# Mutating a minibinder against L-fucose mutarotase

Target, L-fucose mutarotase: MLKNIPSILSPELLKILMEMGHGDEIVIADGNFPAASLAQRLVRLDGHGAVGVLEAVLKLMPLDIYVEKPAALMQVVAGDTVETPIWDEYASIIKTSGEKFDGFEHIDRFDFYDRAKEAYAVVATGEKALYANIILKKGVVA

Starting binder: QDDRPPTREQLRKVRKLTERVLDIQPKAGIDPEHALRYLRKMFRRMGLSERSVERAMREVVREMARRAQ

In silico complex, binder last:
Amino acid sequence: MLKNIPSILSPELLKILMEMGHGDEIVIADGNFPAASLAQRLVRLDGHGAVGVLEAVLKLMPLDIYVEKPAALMQVVAGDTVETPIWDEYASIIKTSGEKFDGFEHIDRFDFYDRAKEAYAVVATGEKALYANIILKKGVVA
Amino acid sequence: QDDRPPTREQLRKVRKLTERVLDIQPKAGIDPEHALRYLRKMFRRMGLSERSVERAMREVVREMARRAQ
Repeated sequence: MLKNIPSILSPELLKILMEMGHGDEIVIADGNFPAASLAQRLVRLDGHGAVGVLEAVLKLMPLDIYVEKPAALMQVVAGDTVETPIWDEYASIIKTSGEKFDGFEHIDRFDFYDRAKEAYAVVATGEKALYANIILKKGVVA
Repeated sequence: QDDRPPTREQLRKVRKLTERVLDIQPKAGIDPEHALRYLRKMFRRMGLSERSVERAMREVVREMARRAQ
């Protein structure tokens, strides 16, 4: 345990967050996401929900200011009636973090999978909410 | 093979990102070398050929130097 470091952040995840470069991406994946199949670097936090992981990550990792929308979500398929209340929780967390936030980039499923394959890491969580995957682009500490 | 020219959309993204980085970098106090490494990384991720990346980077360096005048 370290002062000012959320305990949910394992040593492995802390190492990843420190090693990520400016513009590298990390995926916080819900329980249905094929994390092990797609990840270049896999972190397992199966005992945790994605909301808590996002909040903890954003205490340490800045978001990229070179892009308008450094946070991206998987778009719900057209005609699907699934509600995504978790997206509002994510928006609230990002706004509260003090990072610049001007809404989410929305990516269709196949492009999201391609983006996740390019990501520096994927964090597998036990999040049960549908469409709860989020991609974050790392900024710089000024 | 590696000479495939960038698409119209790739060129638009290259220009948009370049303008944004060159506007923000000095105001945010970000090291110019970090900004150049960032742009090179992003141009590759856009799918530009290595030749097109190098061409785009030469233009970025020229414009950065011009703005520093």

All structures and binding effects below were computed, not measured, so read each as a prediction.

## Step 1: Pro6Ala, Arg8Pro, Met42Ser

Pro6Ala, Arg8Pro and Met42Ser together ranked worse than the starting binder, which remained the baseline. Only Met42, in the binder's second helix, had touched the target, resting against its Gly23. The shorter serine lost that contact. This may explain the setback, although a proline at position 8 could also have disturbed the first helix.

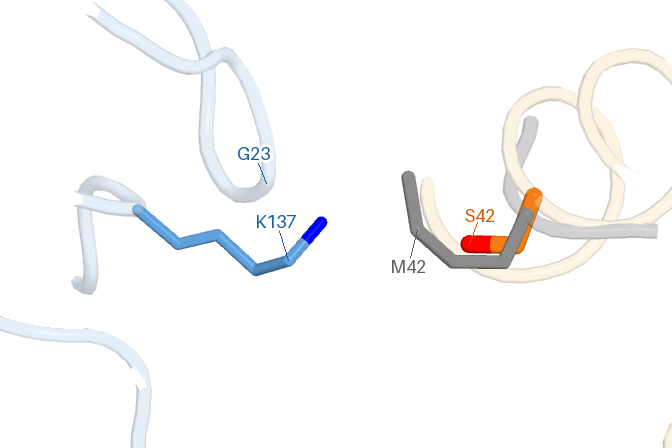
Met42Ser near target Gly23 and Lys137, with the old side chain gray, the new one orange and target residues blue. Only one of the repeated predictions is pictured each time, with dashes for its possible hydrogen bonds; the text counts only contacts that most of the models share.

## Step 2: Asp2Ser, Ile24Pro, Arg51Ala

With Asp2Ser, Ile24Pro and Arg51Ala, the design was more likely to bind, by the model, and became the baseline. Ile24, in the first helix, had packed against target Ile65 and Tyr66, whereas proline made no lasting contact. Binder Arg20 also lost touch with target Val67, and positions 2 and 51 stayed off the interface. These changes did not explain the gain.

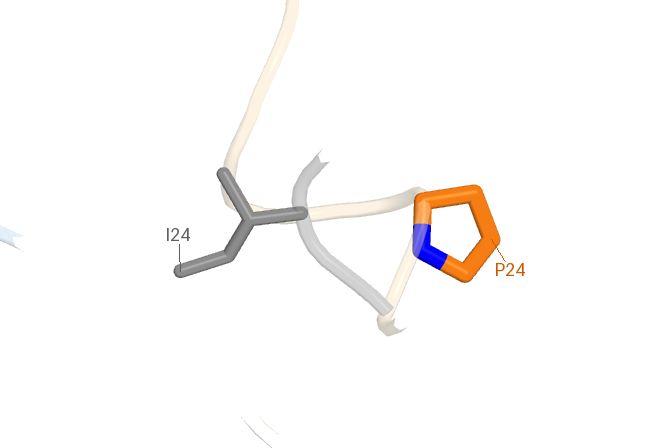
Ile24Pro, with the old binder superimposed on the new pose and no target residue near enough to draw.

## Step 3: Leu17Met, Met42Gln, Arg45Asp

Leu17Met, Met42Gln and Arg45Asp were expected to reduce affinity sharply and were dropped. The variant could not be placed reliably on the target. In the baseline, Leu17 had touched target Tyr66 and Met42 target Gly23, while Arg45, in the second helix, hydrogen-bonded to the Gly23 backbone and formed a salt bridge with target Asp24. An aspartate there may have turned attraction into repulsion.

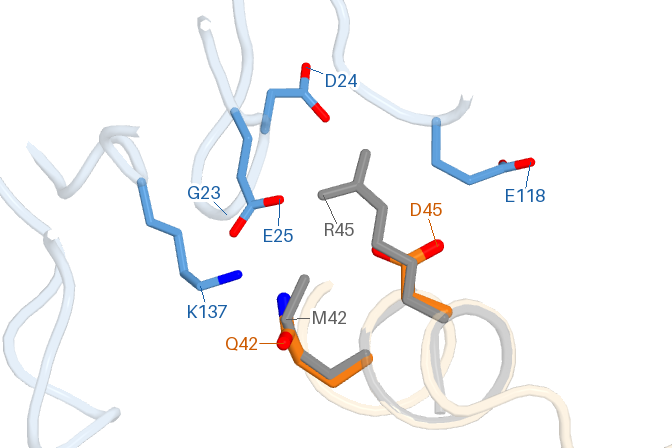
Arg45Asp and Met42Gln, overlaid on the baseline pose near target Gly23, Asp24 and Lys137.

## Step 4: Arg20Phe, Val21Trp, Lys27Val, Arg45Asn

The combination of Arg20Phe, Val21Trp, Lys27Val and Arg45Asn ranked far worse, and no credible complex emerged. Along the first helix, Arg20 had hydrogen-bonded to the backbone of target Ile65 and Tyr66, Val21 had leaned on that tyrosine, and Lys27 had grazed both residues. Phenylalanine could not supply those bonds, tryptophan may have crowded the ring, and asparagine lacked the charge to pair with target Asp24.

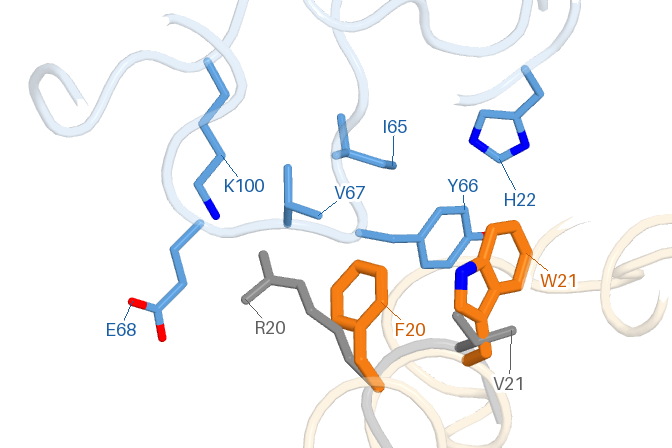
Arg20Phe and Val21Trp, overlaid on the baseline pose beside target Ile65, Tyr66 and Val67.

## Step 5: Arg20Val, Ile30Gln, Lys41His, Arg45Glu

Arg20Val, Ile30Gln, Lys41His and Arg45Glu made binding much less likely, by the model, and left the binder's placement uncertain. Ile30, in a binder loop, had packed against target Tyr66. Lys41, in the second helix, had bonded to the backbone of target His22 and shared target Asp24 with Arg45. Both salt bridges and the Arg20 hydrogen bonds were put at risk together, so no single cause stood out.

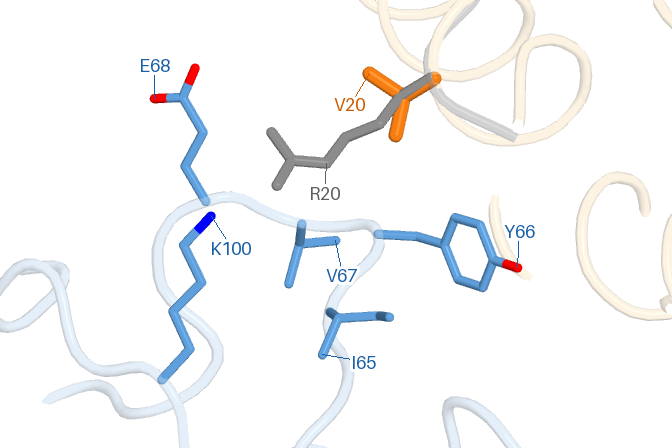
Arg20Val, overlaid on the baseline pose near target Ile65, Tyr66 and Glu68.

## Step 6: Ile30Phe, Lys41Arg, Arg45Leu

A large drop in affinity was predicted for Ile30Phe, Lys41Arg and Arg45Leu, which gave no dependable pose. Position 30 stayed hydrophobic and position 41 positive, but the larger side chains may have fitted poorly against target Tyr66 and Asp24. Leucine also could not reproduce the polar contacts of Arg45.

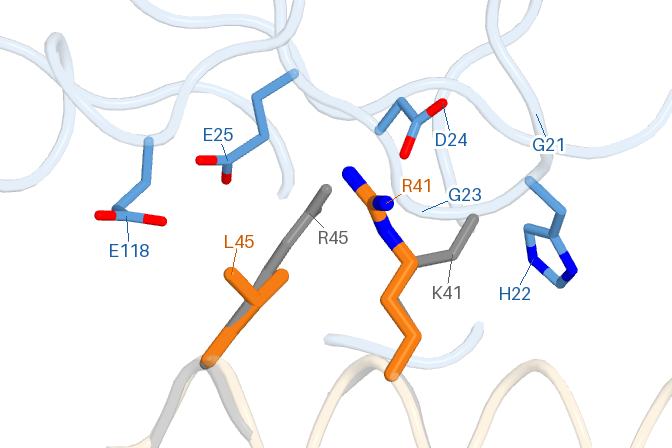
Arg45Leu and Lys41Arg, overlaid on the baseline pose near target His22, Gly23 and Asp24.

## Step 7: Ser2Asp, Glu19Lys, Pro24Ile, Ala51Arg

Ser2Asp, Glu19Lys, Pro24Ile and Ala51Arg ranked worse than the baseline. They recreated the starting binder except for Lys19, which did not engage the target. Ile24 regained target Ile65 and Tyr66, and Arg20 regained target Val67. However, binder Lys16 lost its salt bridge to target Glu68, and Leu17 left target Tyr66, suggesting a trade between contacts along the first helix.

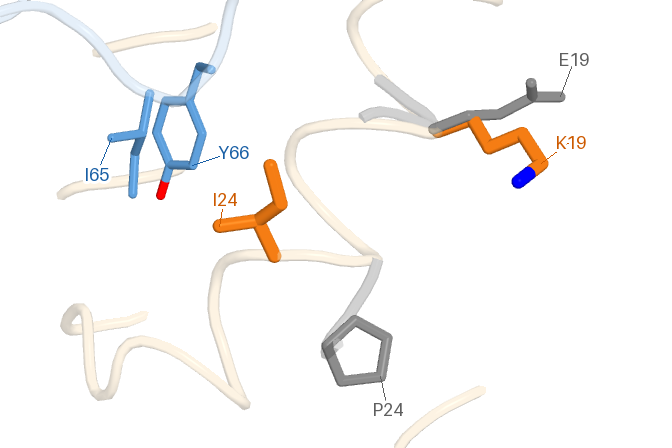
Pro24Ile and Glu19Lys with target Ile65 and Tyr66, the old binder superimposed on the new pose.

## Step 8: Glu33Asp, Arg45Ile

The model judged a binder carrying Glu33Asp and Arg45Ile far less likely to bind and found no convincing placement for it. Glu33 had made no stable target contact, so losing the bonds from Arg45 to target Gly23 and Asp24 seemed the likelier cause. Still, aspartate favors helices less than glutamate does and may have contributed.

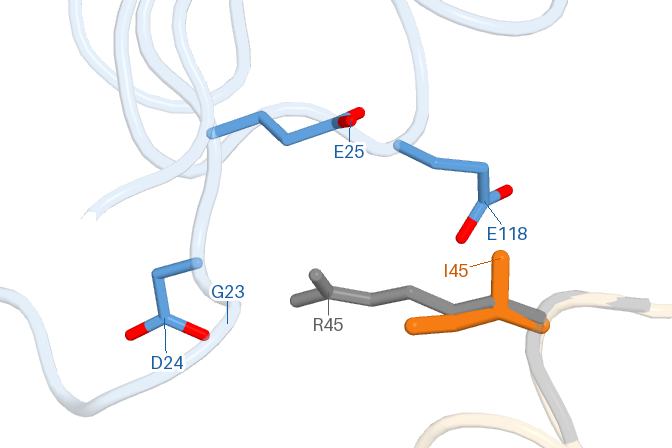
Arg45Ile, overlaid on the baseline pose near target Gly23, Asp24 and Glu25.

## Step 9: Pro24Ile, Met42Gln

Pro24Ile with Met42Gln was expected to reduce affinity and was not kept. Where methionine had simply touched target Gly23, glutamine hydrogen-bonded to its backbone and to target Lys137. Ile24 again met target Ile65 and Tyr66, while binder Leu17 again lost that tyrosine. Extra hydrogen bonds did not guarantee a better design.

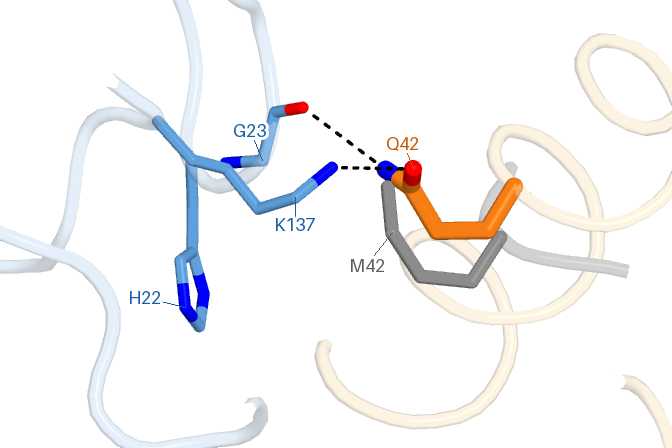
Met42Gln beside target His22, Gly23 and Lys137.

## Step 10: Lys13Arg, His34Glu, Arg45Lys

Lys13Arg, His34Glu and Arg45Lys ranked far worse, with no trustworthy model of the complex. Lys13 had been outside the interface, but His34, in the second helix, had packed against and hydrogen-bonded to target His22. Glutamate may have spoiled that pairing, or lysine, despite its charge, may not have matched the hydrogen-bonding geometry of Arg45.

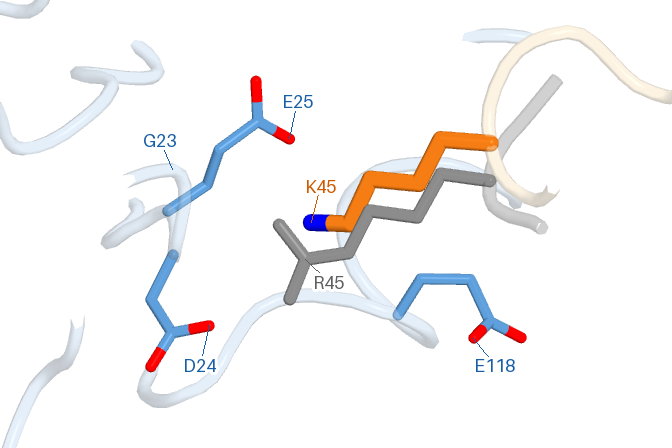
Arg45Lys near target Gly23, Asp24, Glu25 and Glu118.

## Step 11: Pro24Ile, Met42Gln, Arg45Ile, Glu50Arg

Pro24Ile, Met42Gln, Arg45Ile and Glu50Arg were expected to enhance affinity, and all entered the baseline. Ile45 gave up arginine's bonds to target Gly23 and Asp24 and instead lay against target Glu25 and Arg115, whose side chains have nonpolar stems. Gln42 bonded to target Gly23 and Lys137 and also packed against that lysine. Binder Lys41 settled against target Gly23 and Asp24, and Ile24 touched target Tyr66.

Only Arg45Ile and Glu50Arg separated this design from step 9. Position 50, in the third helix, made no contact, so the smaller Ile45 plausibly let its neighbors sit closer. Yet Arg45Ile had fared badly in step 8, so any benefit apparently depended on the accompanying mutations.

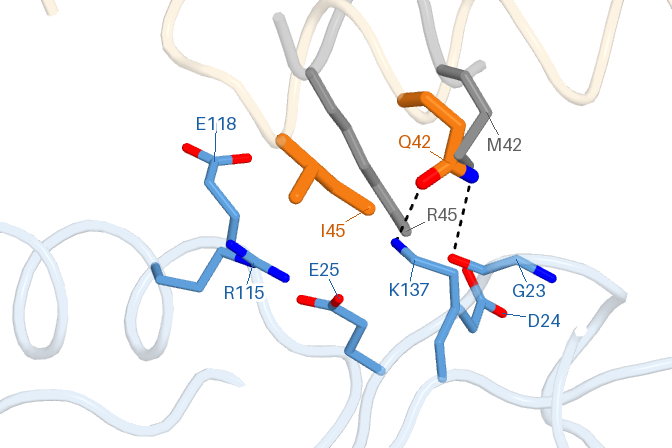
Arg45Ile and Met42Gln among target Gly23, Glu25, Arg115 and Lys137.

## Step 12: Ile30Trp, Tyr38Lys, Lys41Arg

Ile30Trp, Tyr38Lys and Lys41Arg left the design far less likely to bind than the new baseline, by the model, and its pose was unresolved. Tyr38, in the second helix, had spanned target His22, Gly23, Asp64 and Tyr66 and hydrogen-bonded to that aspartate. A flexible lysine probably could not replace the broad ring, though added bulk at positions 30 and 41 may also have mattered.

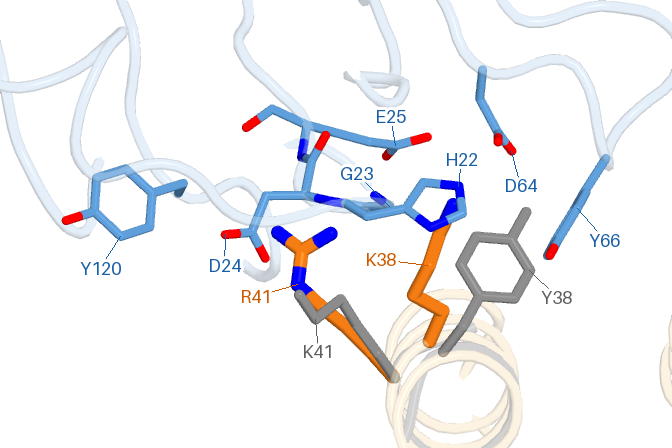
Tyr38Lys and Lys41Arg, overlaid on the baseline pose near target His22, Asp24, Asp64 and Tyr66.

## Step 13: Lys16Ala, Ile45Lys

Pairing Lys16Ala with Ile45Lys produced a design that ranked far worse. Alanine removed the salt bridge to target Glu68. Lys45 traded packing against target Glu25 and Arg115 for bonds to target Gly23 and Asp24, while binder Lys41 and Gln42 lost their close packing. Either mutation could have been responsible.

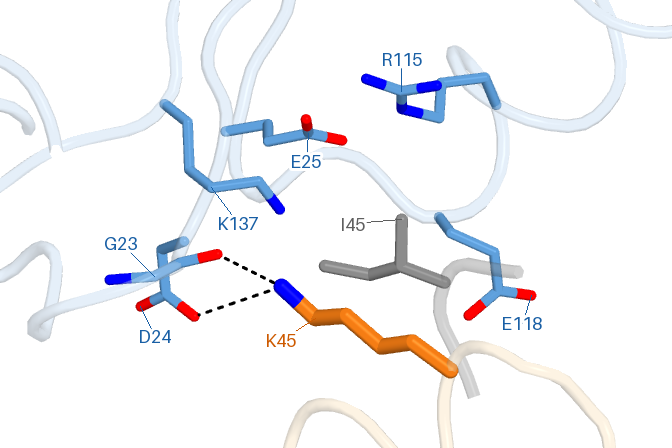
Ile45Lys near target Gly23, Asp24, Glu25 and Arg115.

## Step 14: Lys16Leu, Tyr38Asn, Lys41Leu, Gln42Met

Lys16Leu, Tyr38Asn, Lys41Leu and Gln42Met were predicted to reduce affinity greatly, and no reliable binding mode was found. Leucines could not form the salt bridges to target Glu68 and Asp24, asparagine lacked tyrosine's ring, and methionine was ill suited to glutamine's hydrogen bonds. The losses probably added up.

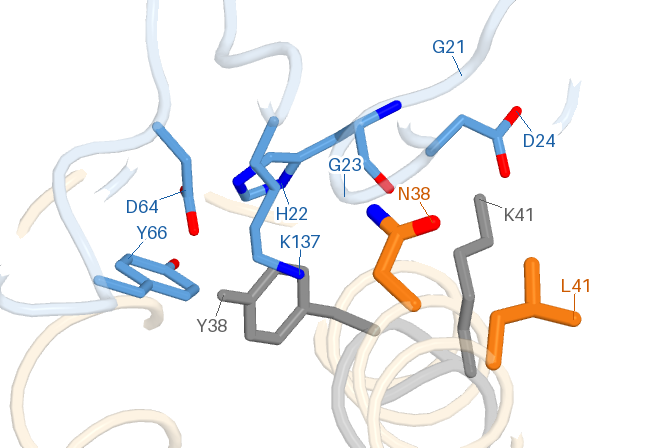
Tyr38Asn and Lys41Leu, overlaid on the baseline pose near target His22, Asp24 and Asp64.

## Step 15: Pro26Ala, Lys27Arg

Pro26Ala and Lys27Arg ranked better and were carried forward. Neither position held a steady target contact before or after, so the interface offered no explanation. Replacing proline with helix-friendly alanine may have steadied the first helix, but the mutations were not tested separately.

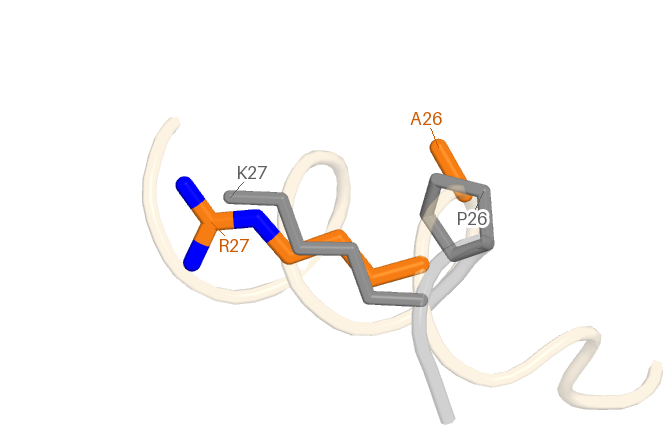
Pro26Ala and Lys27Arg, with no target residue close enough to show.

## Step 16: Ile30Phe, Lys41Gln

After Ile30Phe and Lys41Gln, the design was less likely to bind, by the model, and the baseline stood. Phenylalanine kept the contact with target Tyr66. Gln41 still touched target Gly23, but lost the backbone bond to target His22 and replaced the salt bridge to target Asp24 with a hydrogen bond. The missing positive charge was a plausible cause.

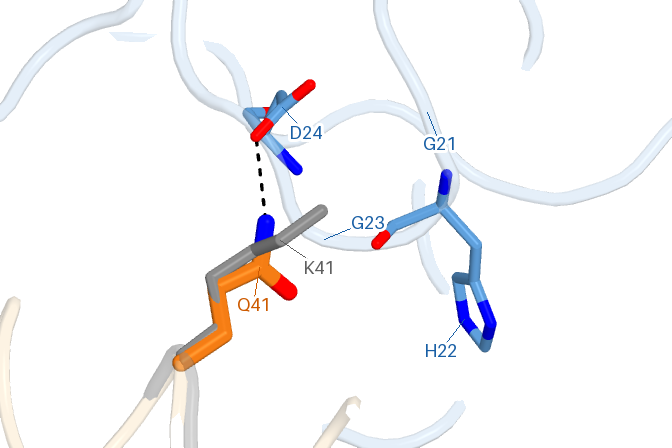
Lys41Gln beside target His22, Gly23 and Asp24.

## Step 17: Ile45Arg, Arg50Glu

Restoring the original residues through Ile45Arg and Arg50Glu ranked far worse. Arg45 recovered its bonds to target Gly23 and Asp24, but the packing against target Glu25 and Arg115 disappeared. As in step 13, binder Lys41 and Gln42 lost packing too, suggesting that a long, positive side chain at position 45 hindered their fit. The charge reversal at position 50 could also have contributed.

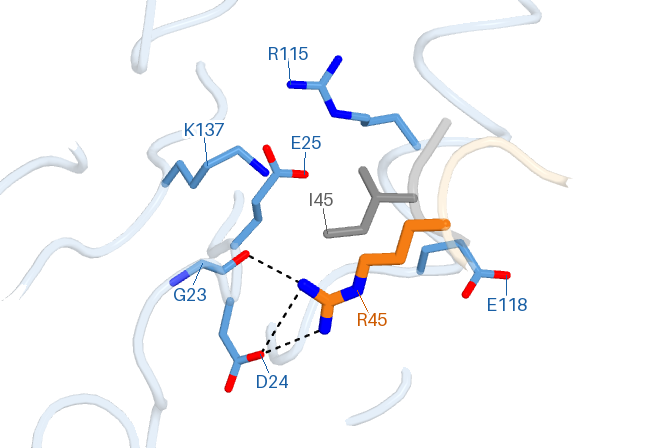
Ile45Arg near target Gly23, Asp24, Glu25 and Arg115.

## The final design and what the target favored

The best design came from step 15 and ranked far better than the start, with a confidently predicted interface. It carried Asp2Ser, Pro26Ala, Lys27Arg, Met42Gln, Arg45Ile, Glu50Arg and Arg51Ala.

Final binder: QSDRPPTREQLRKVRKLTERVLDIQARAGIDPEHALRYLRKQFRIMGLSRASVERAMREVVREMARRAQ

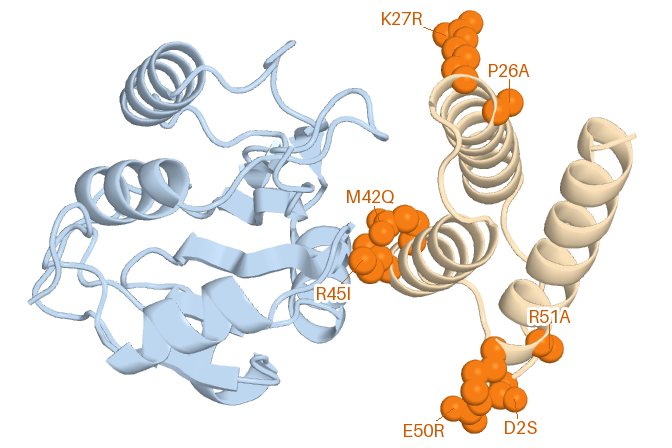
The final complex, with the target pale blue, the binder pale orange and side chains changed from the start as orange spheres.

On the binder's first helix and following loop, the predictions favored hydrophobic Val21, Ile24 and Ile30 around target Tyr66, with Arg20 bonding to the nearby backbone and Lys16 pairing with target Glu68.

On the second helix, they favored aromatic Tyr38 across two target loops, positive Lys41 at target Asp24, and polar His34 at target His22. Binder Arg44 also formed a salt bridge with target Glu118. Hydrogen-bonding Gln42 and compact, nonpolar Ile45 were favored as a set with Ile24 and Arg50, although each had appeared in poorer designs.

The predictions argued against acidic residues facing target Asp24, against replacing binder Arg20, Tyr38 or Lys41, and against a long, positive residue at position 45 once Gln42 was present. Because every step combined mutations, these preferences were inferences, best applied with the neighboring residues in mind.